Sequence changes in a minibinder against a thioredoxin family protein

The target is a bacterial thioredoxin family protein.

Target sequence: MNIGDPAPPFELPATDGTSHGLDGSLTAVVFTCNHCPYALAWHDRLLAVARDYDGRARMLLINPNDAERYPRDSAEAMRERVEGDGGWPVPYLRDESQAVARDFGAKTTPDVFVVDADGRLAYRGAPDSDYEDPSQDAAWLRGALDAVLAGEQPEPAETEPVGCSVKWSQ

Starting binder sequence: MVSRQEAVYIVEDLAKFFGVKNIENPEKMSDEELVEALEFLIEIDGGKYPDAKDMIEIAKEYIEQVR

Here is the predicted structure of the unmutated complex.
Amino acid sequence: MNIGDPAPPFELPATDGTSHGLDGSLTAVVFTCNHCPYALAWHDRLLAVARDYDGRARMLLINPNDAERYPRDSAEAMRERVEGDGGWPVPYLRDESQAVARDFGAKTTPDVFVVDADGRLAYRGAPDSDYEDPSQDAAWLRGALDAVLAGEQPEPAETEPVGCSVKWSQ
Amino acid sequence: MVSRQEAVYIVEDLAKFFGVKNIENPEKMSDEELVEALEFLIEIDGGKYPDAKDMIEIAKEYIEQVR
């Protein structure tokens, strides 16, 4: 999927049993998992973005990892994590078939896809330039959201996703 | 319990995260070779990388299962 392409539609179950997908509003779709060090390094920065943009943009976190081979990413493990944290400000979705991750072309956890109100990909890449530096504060994601909210194209529109490889079924 | 396939993924992910380039083909390793690779990665971590804590603990669990 390339910048400007229509994002694939989807509907996925969250840890609380509700169902979520793209709804015609500005949405950050972020592939993640429970235990990847890169995903953990960026997690709090991603949740901070979700809180800071509440009412202006949505965030959907999607775990696409094969739960048969890696049960620590199962729907149950996801639910236990969210409940153990006292809840998250955003839905945590299970892509059990991995169809959504394949349709988006997700490569890593994290992998960030910003979809605009026209349902088109506006940004793809990492949350910011350095998972080791929390002061980066998801600057690439924030910049993409701000640009789209201003009716502008993100710059950069694309960065290299950095993370653990998505764990594909065989 | 931690499966062999999980241990293989953890070796790959931690090696990438720490920038370790001399661990090759963990999917072809014996259980004891995986343990040795995990022990090496745990030593490199040395408690210095809080974001790796979960995978380090899972790695330790696999080591205990094999040993």

All structures and binding outcomes described here are computed predictions, and none comes from a measurement.

1. Predicted binding after Leu41Phe, Asp54Pro and Arg67Lys is far weaker than that of the starting design. Binder Leu41 and Arg67 have no stable contact with the target, whereas Asp54, in helix 3, lies against target His35 and hydrogen-bonds to it. The candidate cannot be placed reliably on the target. Proline would remove that bond and could distort the helix, making it the likeliest cause, although it is not tested alone. The starting design remains the current lead.

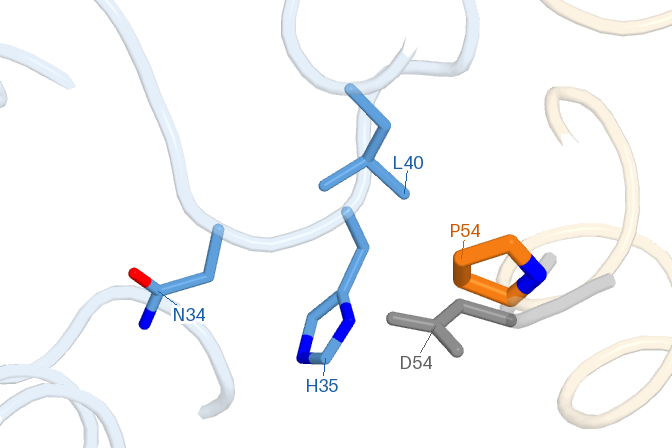
Asp54Pro overlaid on the earlier pose near target Asn34, His35 and Leu40, with the old side chain gray, the new one orange and target residues blue. Dashes in these pictures mark polar contacts in a single prediction; a bond that most other predictions lack is treated as absent in the text.

2. This candidate carries Tyr9Phe and is predicted to bind far less well than the current lead. Binder Tyr9, in helix 1, rests against target Lys167, and with phenylalanine there no dependable binding arrangement emerges. Only a hydroxyl is removed, and the contacts do not explain so large an effect. The change is set aside.

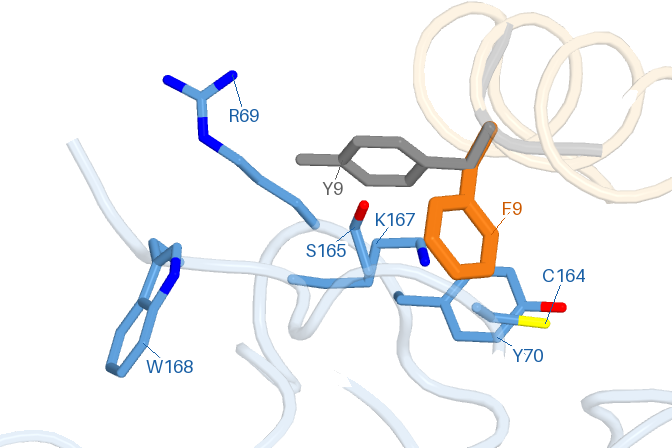
Tyr9Phe overlaid on the earlier pose, with target residues including Arg69, Tyr70 and Lys167.

3. For Phe17Trp, the computed consequence is that binding improves. Binder Phe17, in helix 1, sits against target Pro37, Tyr38 and Tyr131. Tryptophan keeps these partners, and its backbone gains a hydrogen bond to target Tyr38. Proline and tyrosine rings make a good surface for an aromatic side chain, and the larger indole may settle the helix more favorably against them. This candidate becomes the current lead.

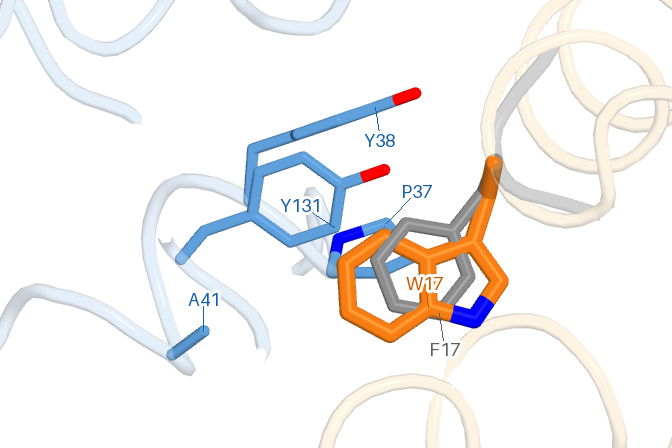
Phe17Trp beside target Pro37, Tyr38, Ala41 and Tyr131.

4. Together, Ile10Thr, Asp13Leu and Asp51Glu appear highly detrimental to predicted binding. In the current lead, Ile10 only grazes target Tyr70, Asp13 touches target Cys164 and forms a salt bridge with Lys167, and Asp51 lies against target Pro37, Leu40 and Ala41. The candidate has no well-defined position on the target. Leucine cannot replace the charge pairing of Asp13, which is a plausible cause, but the other changes may contribute. None is kept.

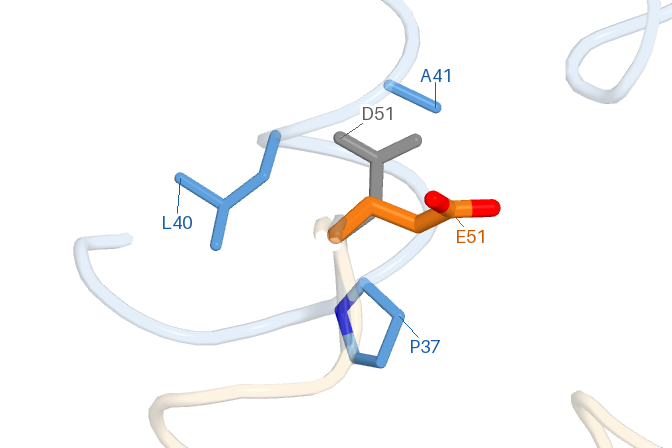
Asp51Glu overlaid on the earlier pose near target Pro37, Leu40 and Ala41.

5. Under evaluation are Trp17Phe, Glu32Lys and Asp51Tyr, and the result is predicted to be a tighter binder than the current lead. The restored Phe17 retains all of the tryptophan's contacts, including the backbone hydrogen bond, so that bond does not require an indole. Binder position 32, in helix 2, makes no lasting target contact with either side chain. Tyr51, in helix 3, meets target Pro37, Leu40 and Ala41 as the aspartate does, and a ring probably suits this nonpolar patch better than a charge, though its effect is not isolated. Binder Glu6 loses its packing with target Pro71, as does binder Ala52 with target Pro37. All three changes go forward.

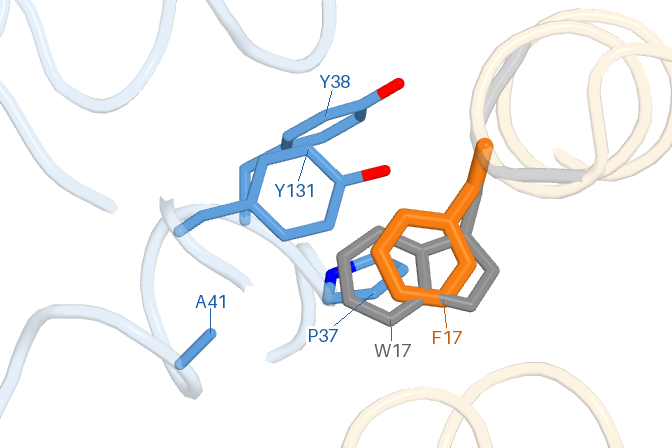
Trp17Phe beside target Pro37, Tyr38, Ala41 and Tyr131.

6. Modelled binding after Tyr9Val, Lys16Thr and Phe17Asn is much weaker. These helix 1 changes remove the ring against target Lys167 and the ring against target Pro37, Tyr38 and Tyr131. They also replace binder Lys16, which hydrogen-bonds to the backbone of target Gly163 and, through its own backbone, to target Tyr38. No convincing complex results, perhaps because so much contact surface disappears at once. The current lead stands.

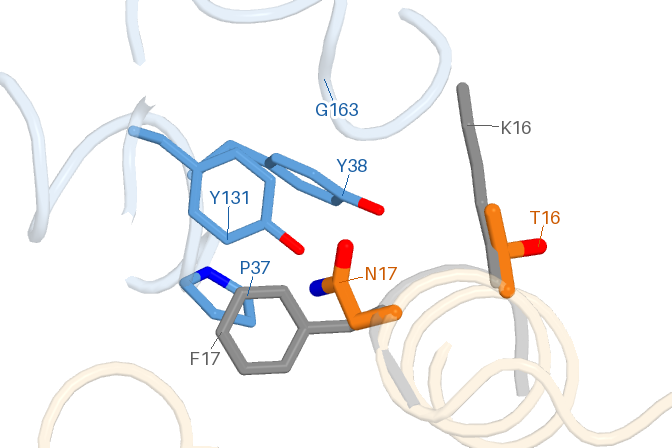
Phe17Asn and Lys16Thr overlaid on the earlier pose near target Pro37, Tyr38, Tyr131 and Gly163.

7. Here the binder carries Met1Tyr and roughly matches the current lead in predicted binding. Both side chains merely brush target Arg72 from the binder's N-terminal loop, which suggests that this position is peripheral. Binder Gln5 picks up a contact with target Arg69 without evident benefit. Met1 is retained.

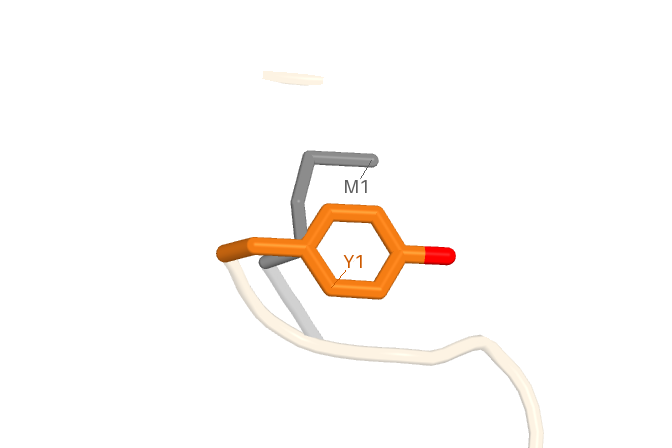
Met1Tyr, with no target residue near enough to be drawn.

8. With Glu6Ile, the prediction is that binding worsens sharply. Binder Glu6, in helix 1, lies along target Tyr70 and forms a salt bridge with target Arg72. The isoleucine candidate finds no reliable placement. A branched hydrocarbon cannot pair with arginine, so the lost charge is a reasonable explanation. Glu6 stays.

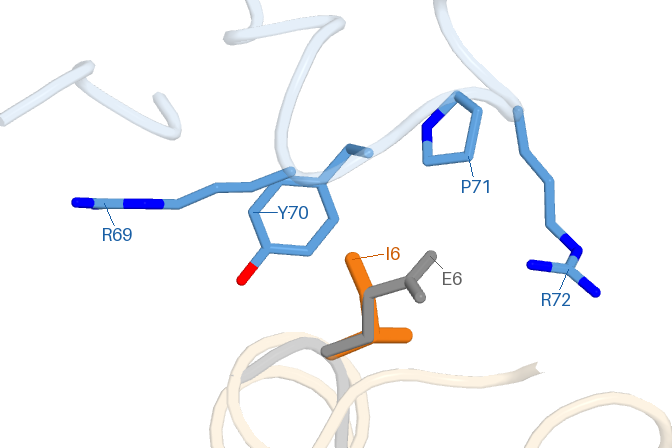
Glu6Ile overlaid on the earlier pose near target Arg69, Tyr70, Pro71 and Arg72.

9. Tyr9Phe, now made on the current lead, appears beneficial to predicted binding. Where binder Tyr9 contacts only target Lys167, Phe9 also reaches target Arg69 and Tyr70. Nearby, binder Gln5 gains packing and a hydrogen bond with target Arg69, and binder Glu6 regains target Pro71. The same change is strongly unfavorable in candidate 2, which lacks Lys32 and Tyr51, so its value depends on the rest of the binder. Possibly the plain ring can use this wider surface only when the binder is better anchored elsewhere. Phe9 joins the current lead.

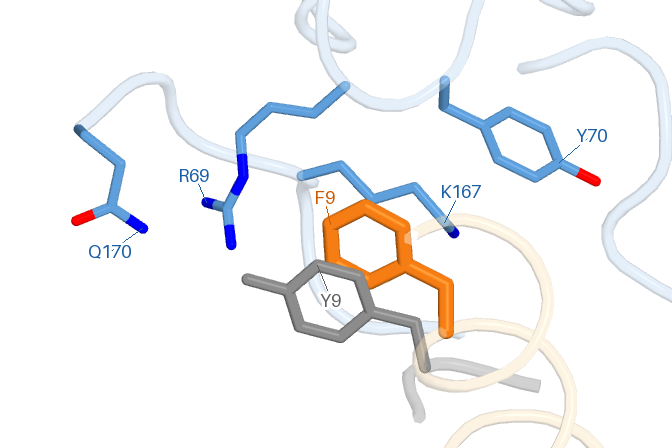
Tyr9Phe beside target Arg69, Tyr70, Lys167 and Gln170.

10. The change being evaluated is Ala52Tyr, and it gives a far looser predicted binder than the current lead. Binder Ala52, in helix 3, is only just in contact with target Pro37. With tyrosine, the binder's position on the target becomes uncertain. There may be too little room for a large ring here, and alanine is kept.

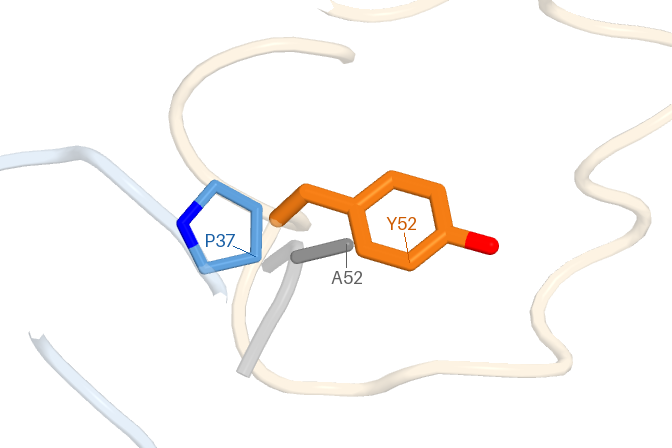
Ala52Tyr near target Pro37.

11. Computed binding after Glu6Ser, Phe17Met and Ile58Thr is far weaker. Ser6 still touches target Tyr70 but loses Pro71 and the salt bridge to Arg72. Met17 keeps the phenylalanine's packing partners without the backbone hydrogen bond to target Tyr38. Thr58, in helix 3, stays against target Arg72 and adds a hydrogen bond to it. Elsewhere, binder Ala52 gains packing with target Pro37, but binder Lys16 loses its bond to target Tyr38, and binder Asp54 and Met55 no longer pack against target His35. Losses on both helices seem to outweigh the gains, with no single change separable as the cause. The candidate is dropped.

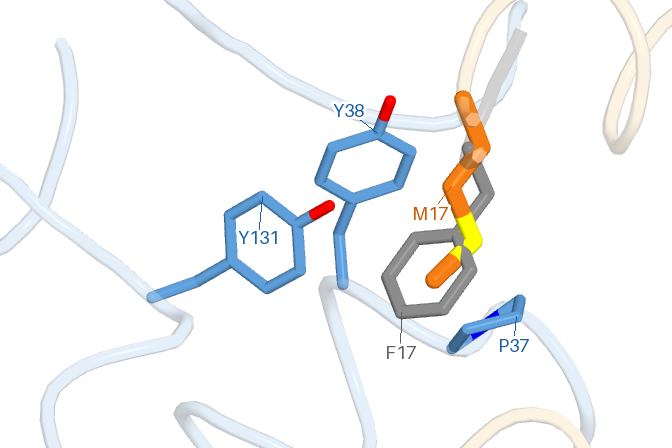
Phe17Met beside target Pro37, Tyr38 and Tyr131.

12. This binder carries Tyr51Glu, Asp54Tyr and Ile58Leu, and it greatly underperforms the current lead in predicted binding. It also sits differently on the target. Binder position 51 leaves target Pro37, Leu40 and Ala41 and only skims Tyr38. Binder position 54 exchanges target His35 for Pro37, Tyr38, Tyr131 and Glu132, while position 58 moves from target Arg72 to Pro37. The new tyrosine's contacts thus belong to a rearranged interface, and apparently do not make up for the original helix 3 contacts. The current lead is unchanged.

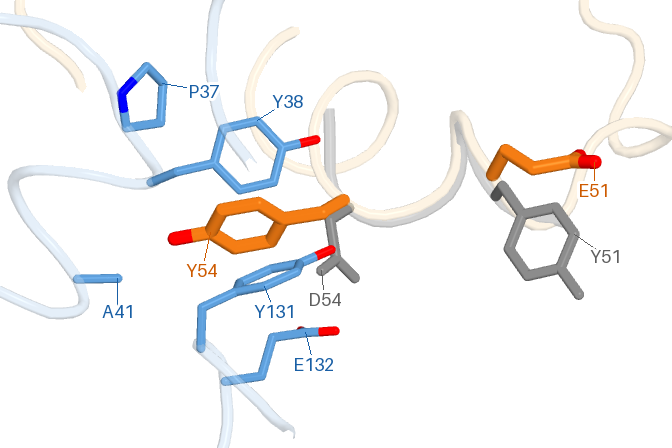
Asp54Tyr and Tyr51Glu near target Pro37, Tyr38, Tyr131 and Glu132, with the old binder overlaid on the new pose.

13. In the case of Tyr49Phe, predicted binding holds at about the same level. Binder Tyr49, in a loop, has a marginal contact with target Glu132, and phenylalanine has no persistent target contact. The hydroxyl therefore seems to contribute little. The change is not carried forward.

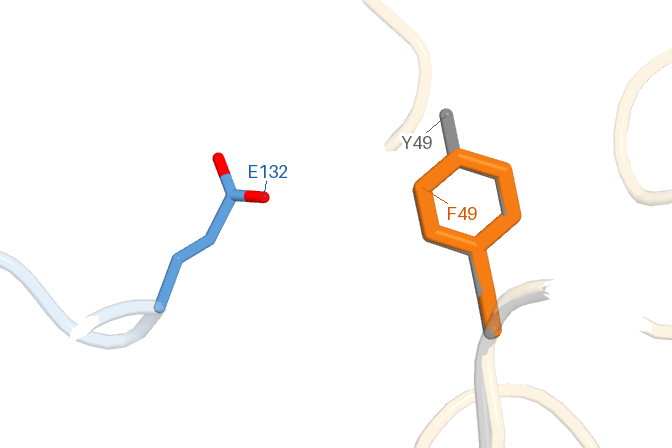
Tyr49Phe near target Glu132.

14. Lys16His appears largely inconsequential for modelled binding. Histidine keeps the bond from the binder backbone to target Tyr38 and gives up the lysine's hydrogen bond to the backbone of target Gly163. In return, it rests against Tyr38 and forms a side-chain hydrogen bond with it. The exchange looks roughly even, and the current lead keeps Lys16.

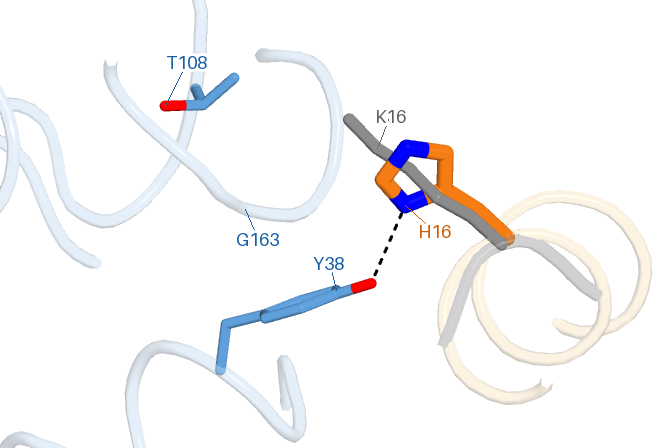
Lys16His beside target Tyr38, Thr108 and Gly163.

15. Ile10Val, Phe40Leu and Tyr51Asp are evaluated together, and the resulting binder is expected to be much looser than the current lead. Val10 grazes target Tyr70 just as isoleucine does, and binder position 40, in helix 2, has no regular target contact before or after. The binder adopts another pose, in which Asp51 leaves target Pro37, Leu40 and Ala41 and makes a backbone-to-backbone hydrogen bond with target Ser165. This fits a preference for tyrosine on the nonpolar patch, although the two smaller hydrophobic residues could also disturb the binder's own packing. All three changes are discarded.

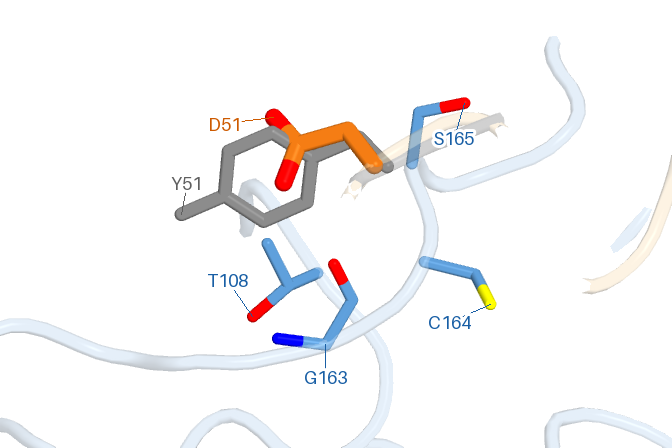
Tyr51Asp near target Thr108, Gly163, Cys164 and Ser165, with the old binder overlaid on the new pose.

16. Binding after Val2Ser, Glu6Asp and Tyr51Phe is predicted to be much weaker. The binder shifts, and its position 2 trades a faint contact with target Arg72 for one with Gln170. Asp6 leaves target Tyr70, Pro71 and Arg72 for a salt bridge with Arg69 and a hydrogen bond to Gln170. Phe51 keeps only target Pro37. Binder Met1 and Asp13 gain hydrogen bonds to target Gln170 and Ser165, respectively, while binder Gln5 and Phe9 lose target Arg69. The glutamate's reach or the tyrosine's hydroxyl may matter, but this candidate cannot distinguish them, and it is not adopted.

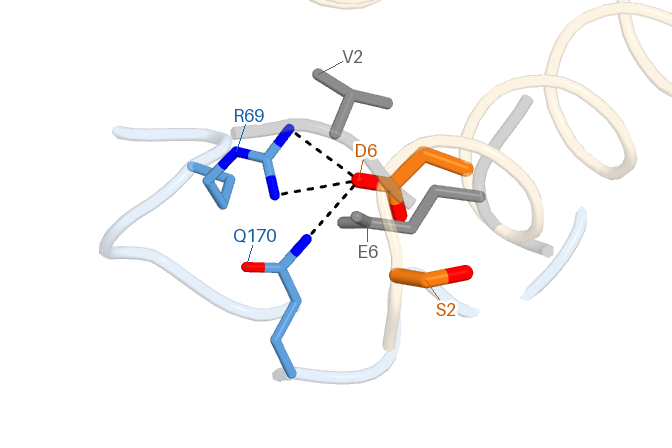
Glu6Asp and Val2Ser near target Arg69 and Gln170, with the old binder overlaid on the new pose.

17. Carrying Phe9Asp, Phe17Ala and Met55Val, this candidate falls far below the current lead in computed binding. The changes remove the ring against target Arg69, Tyr70 and Lys167 and the ring against target Pro37, Tyr38 and Tyr131, and shorten the side chain lying across target His35 and Pro37. No trustworthy complex is obtained. The combined loss of nonpolar surface is the probable reason, and the current lead stays.

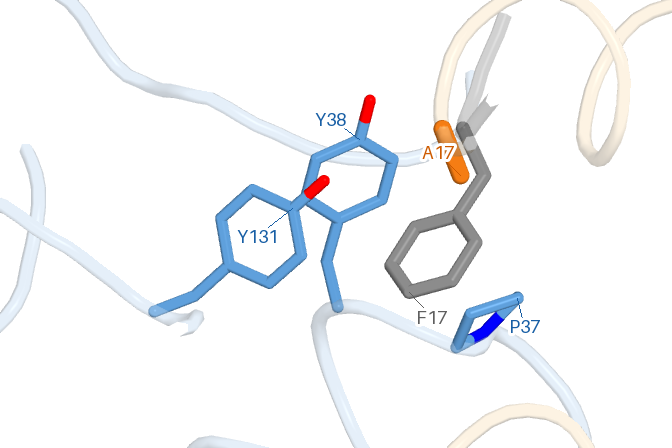
Phe17Ala near target Pro37, Tyr38 and Tyr131.

18. For Glu6Leu, Phe17Gln and Met55Gly, the modelled consequence is that binding worsens greatly. The candidate has no settled position on the target. Leu6 cannot form the salt bridge to target Arg72, Gln17 offers an amide to the ring-rich patch around target Tyr38, and Gly55 has no side chain for target His35 and Pro37. Glycine may also loosen helix 3. Any of these could contribute, and none of the changes is kept.

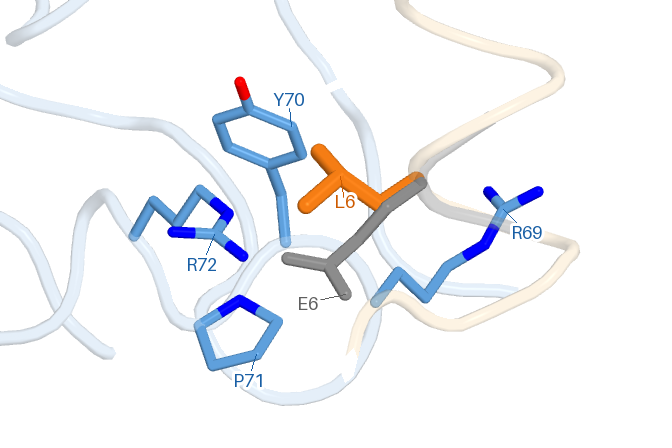
Glu6Leu overlaid on the earlier pose near target Arg69, Tyr70, Pro71 and Arg72.

The best design overall is candidate 9, which differs from the start by Tyr9Phe, Glu32Lys and Asp51Tyr. It is predicted to bind far better than the starting design, and its interface is modelled with confidence.

Final binder sequence: MVSRQEAVFIVEDLAKFFGVKNIENPEKMSDKELVEALEFLIEIDGGKYPYAKDMIEIAKEYIEQVR

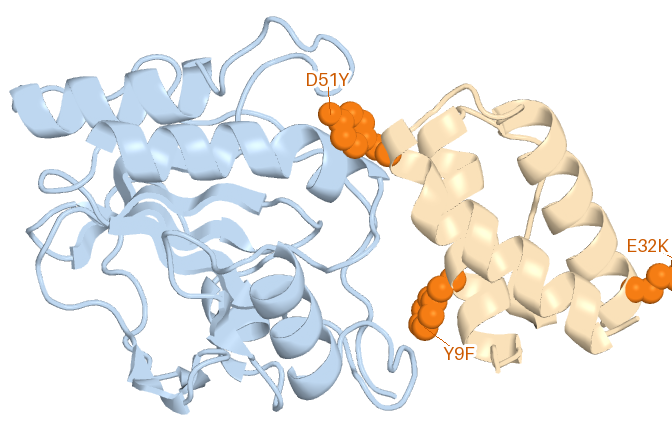
The whole final complex, with the target pale blue, the binder pale orange and the side chains that differ from the start as orange spheres.

The predictions favor a binder that meets this target with helices 1 and 3, using aromatic side chains flanked by polar contacts. Binder position 17 suits phenylalanine or tryptophan against target Pro37, Tyr38 and Tyr131. Tyrosine is favored at position 51, against target Pro37, Leu40 and Ala41, although that evidence comes from combined changes. Phenylalanine at position 9 spans target Arg69, Tyr70 and Lys167, but helps only in the design that already has Lys32 and Tyr51.

Among the polar contacts, the clearest preference is for binder Glu6 opposite target Arg72. The favored design also pairs binder Asp13 with target Lys167, binder Asp54 with target His35 and binder Gln5 with target Arg69, while its Met55 and Ile58 add nonpolar packing. Position 16 accepts lysine or histidine as a hydrogen-bonding residue, and loop positions 1 and 49 seem to matter little. The predictions argue against a hydrophobic residue at position 6 and a bulky one at 52. Less directly, they disfavor proline or glycine in helix 3, an acid at 51, loss of the charge at 13, and removal of the rings at 9 and 17.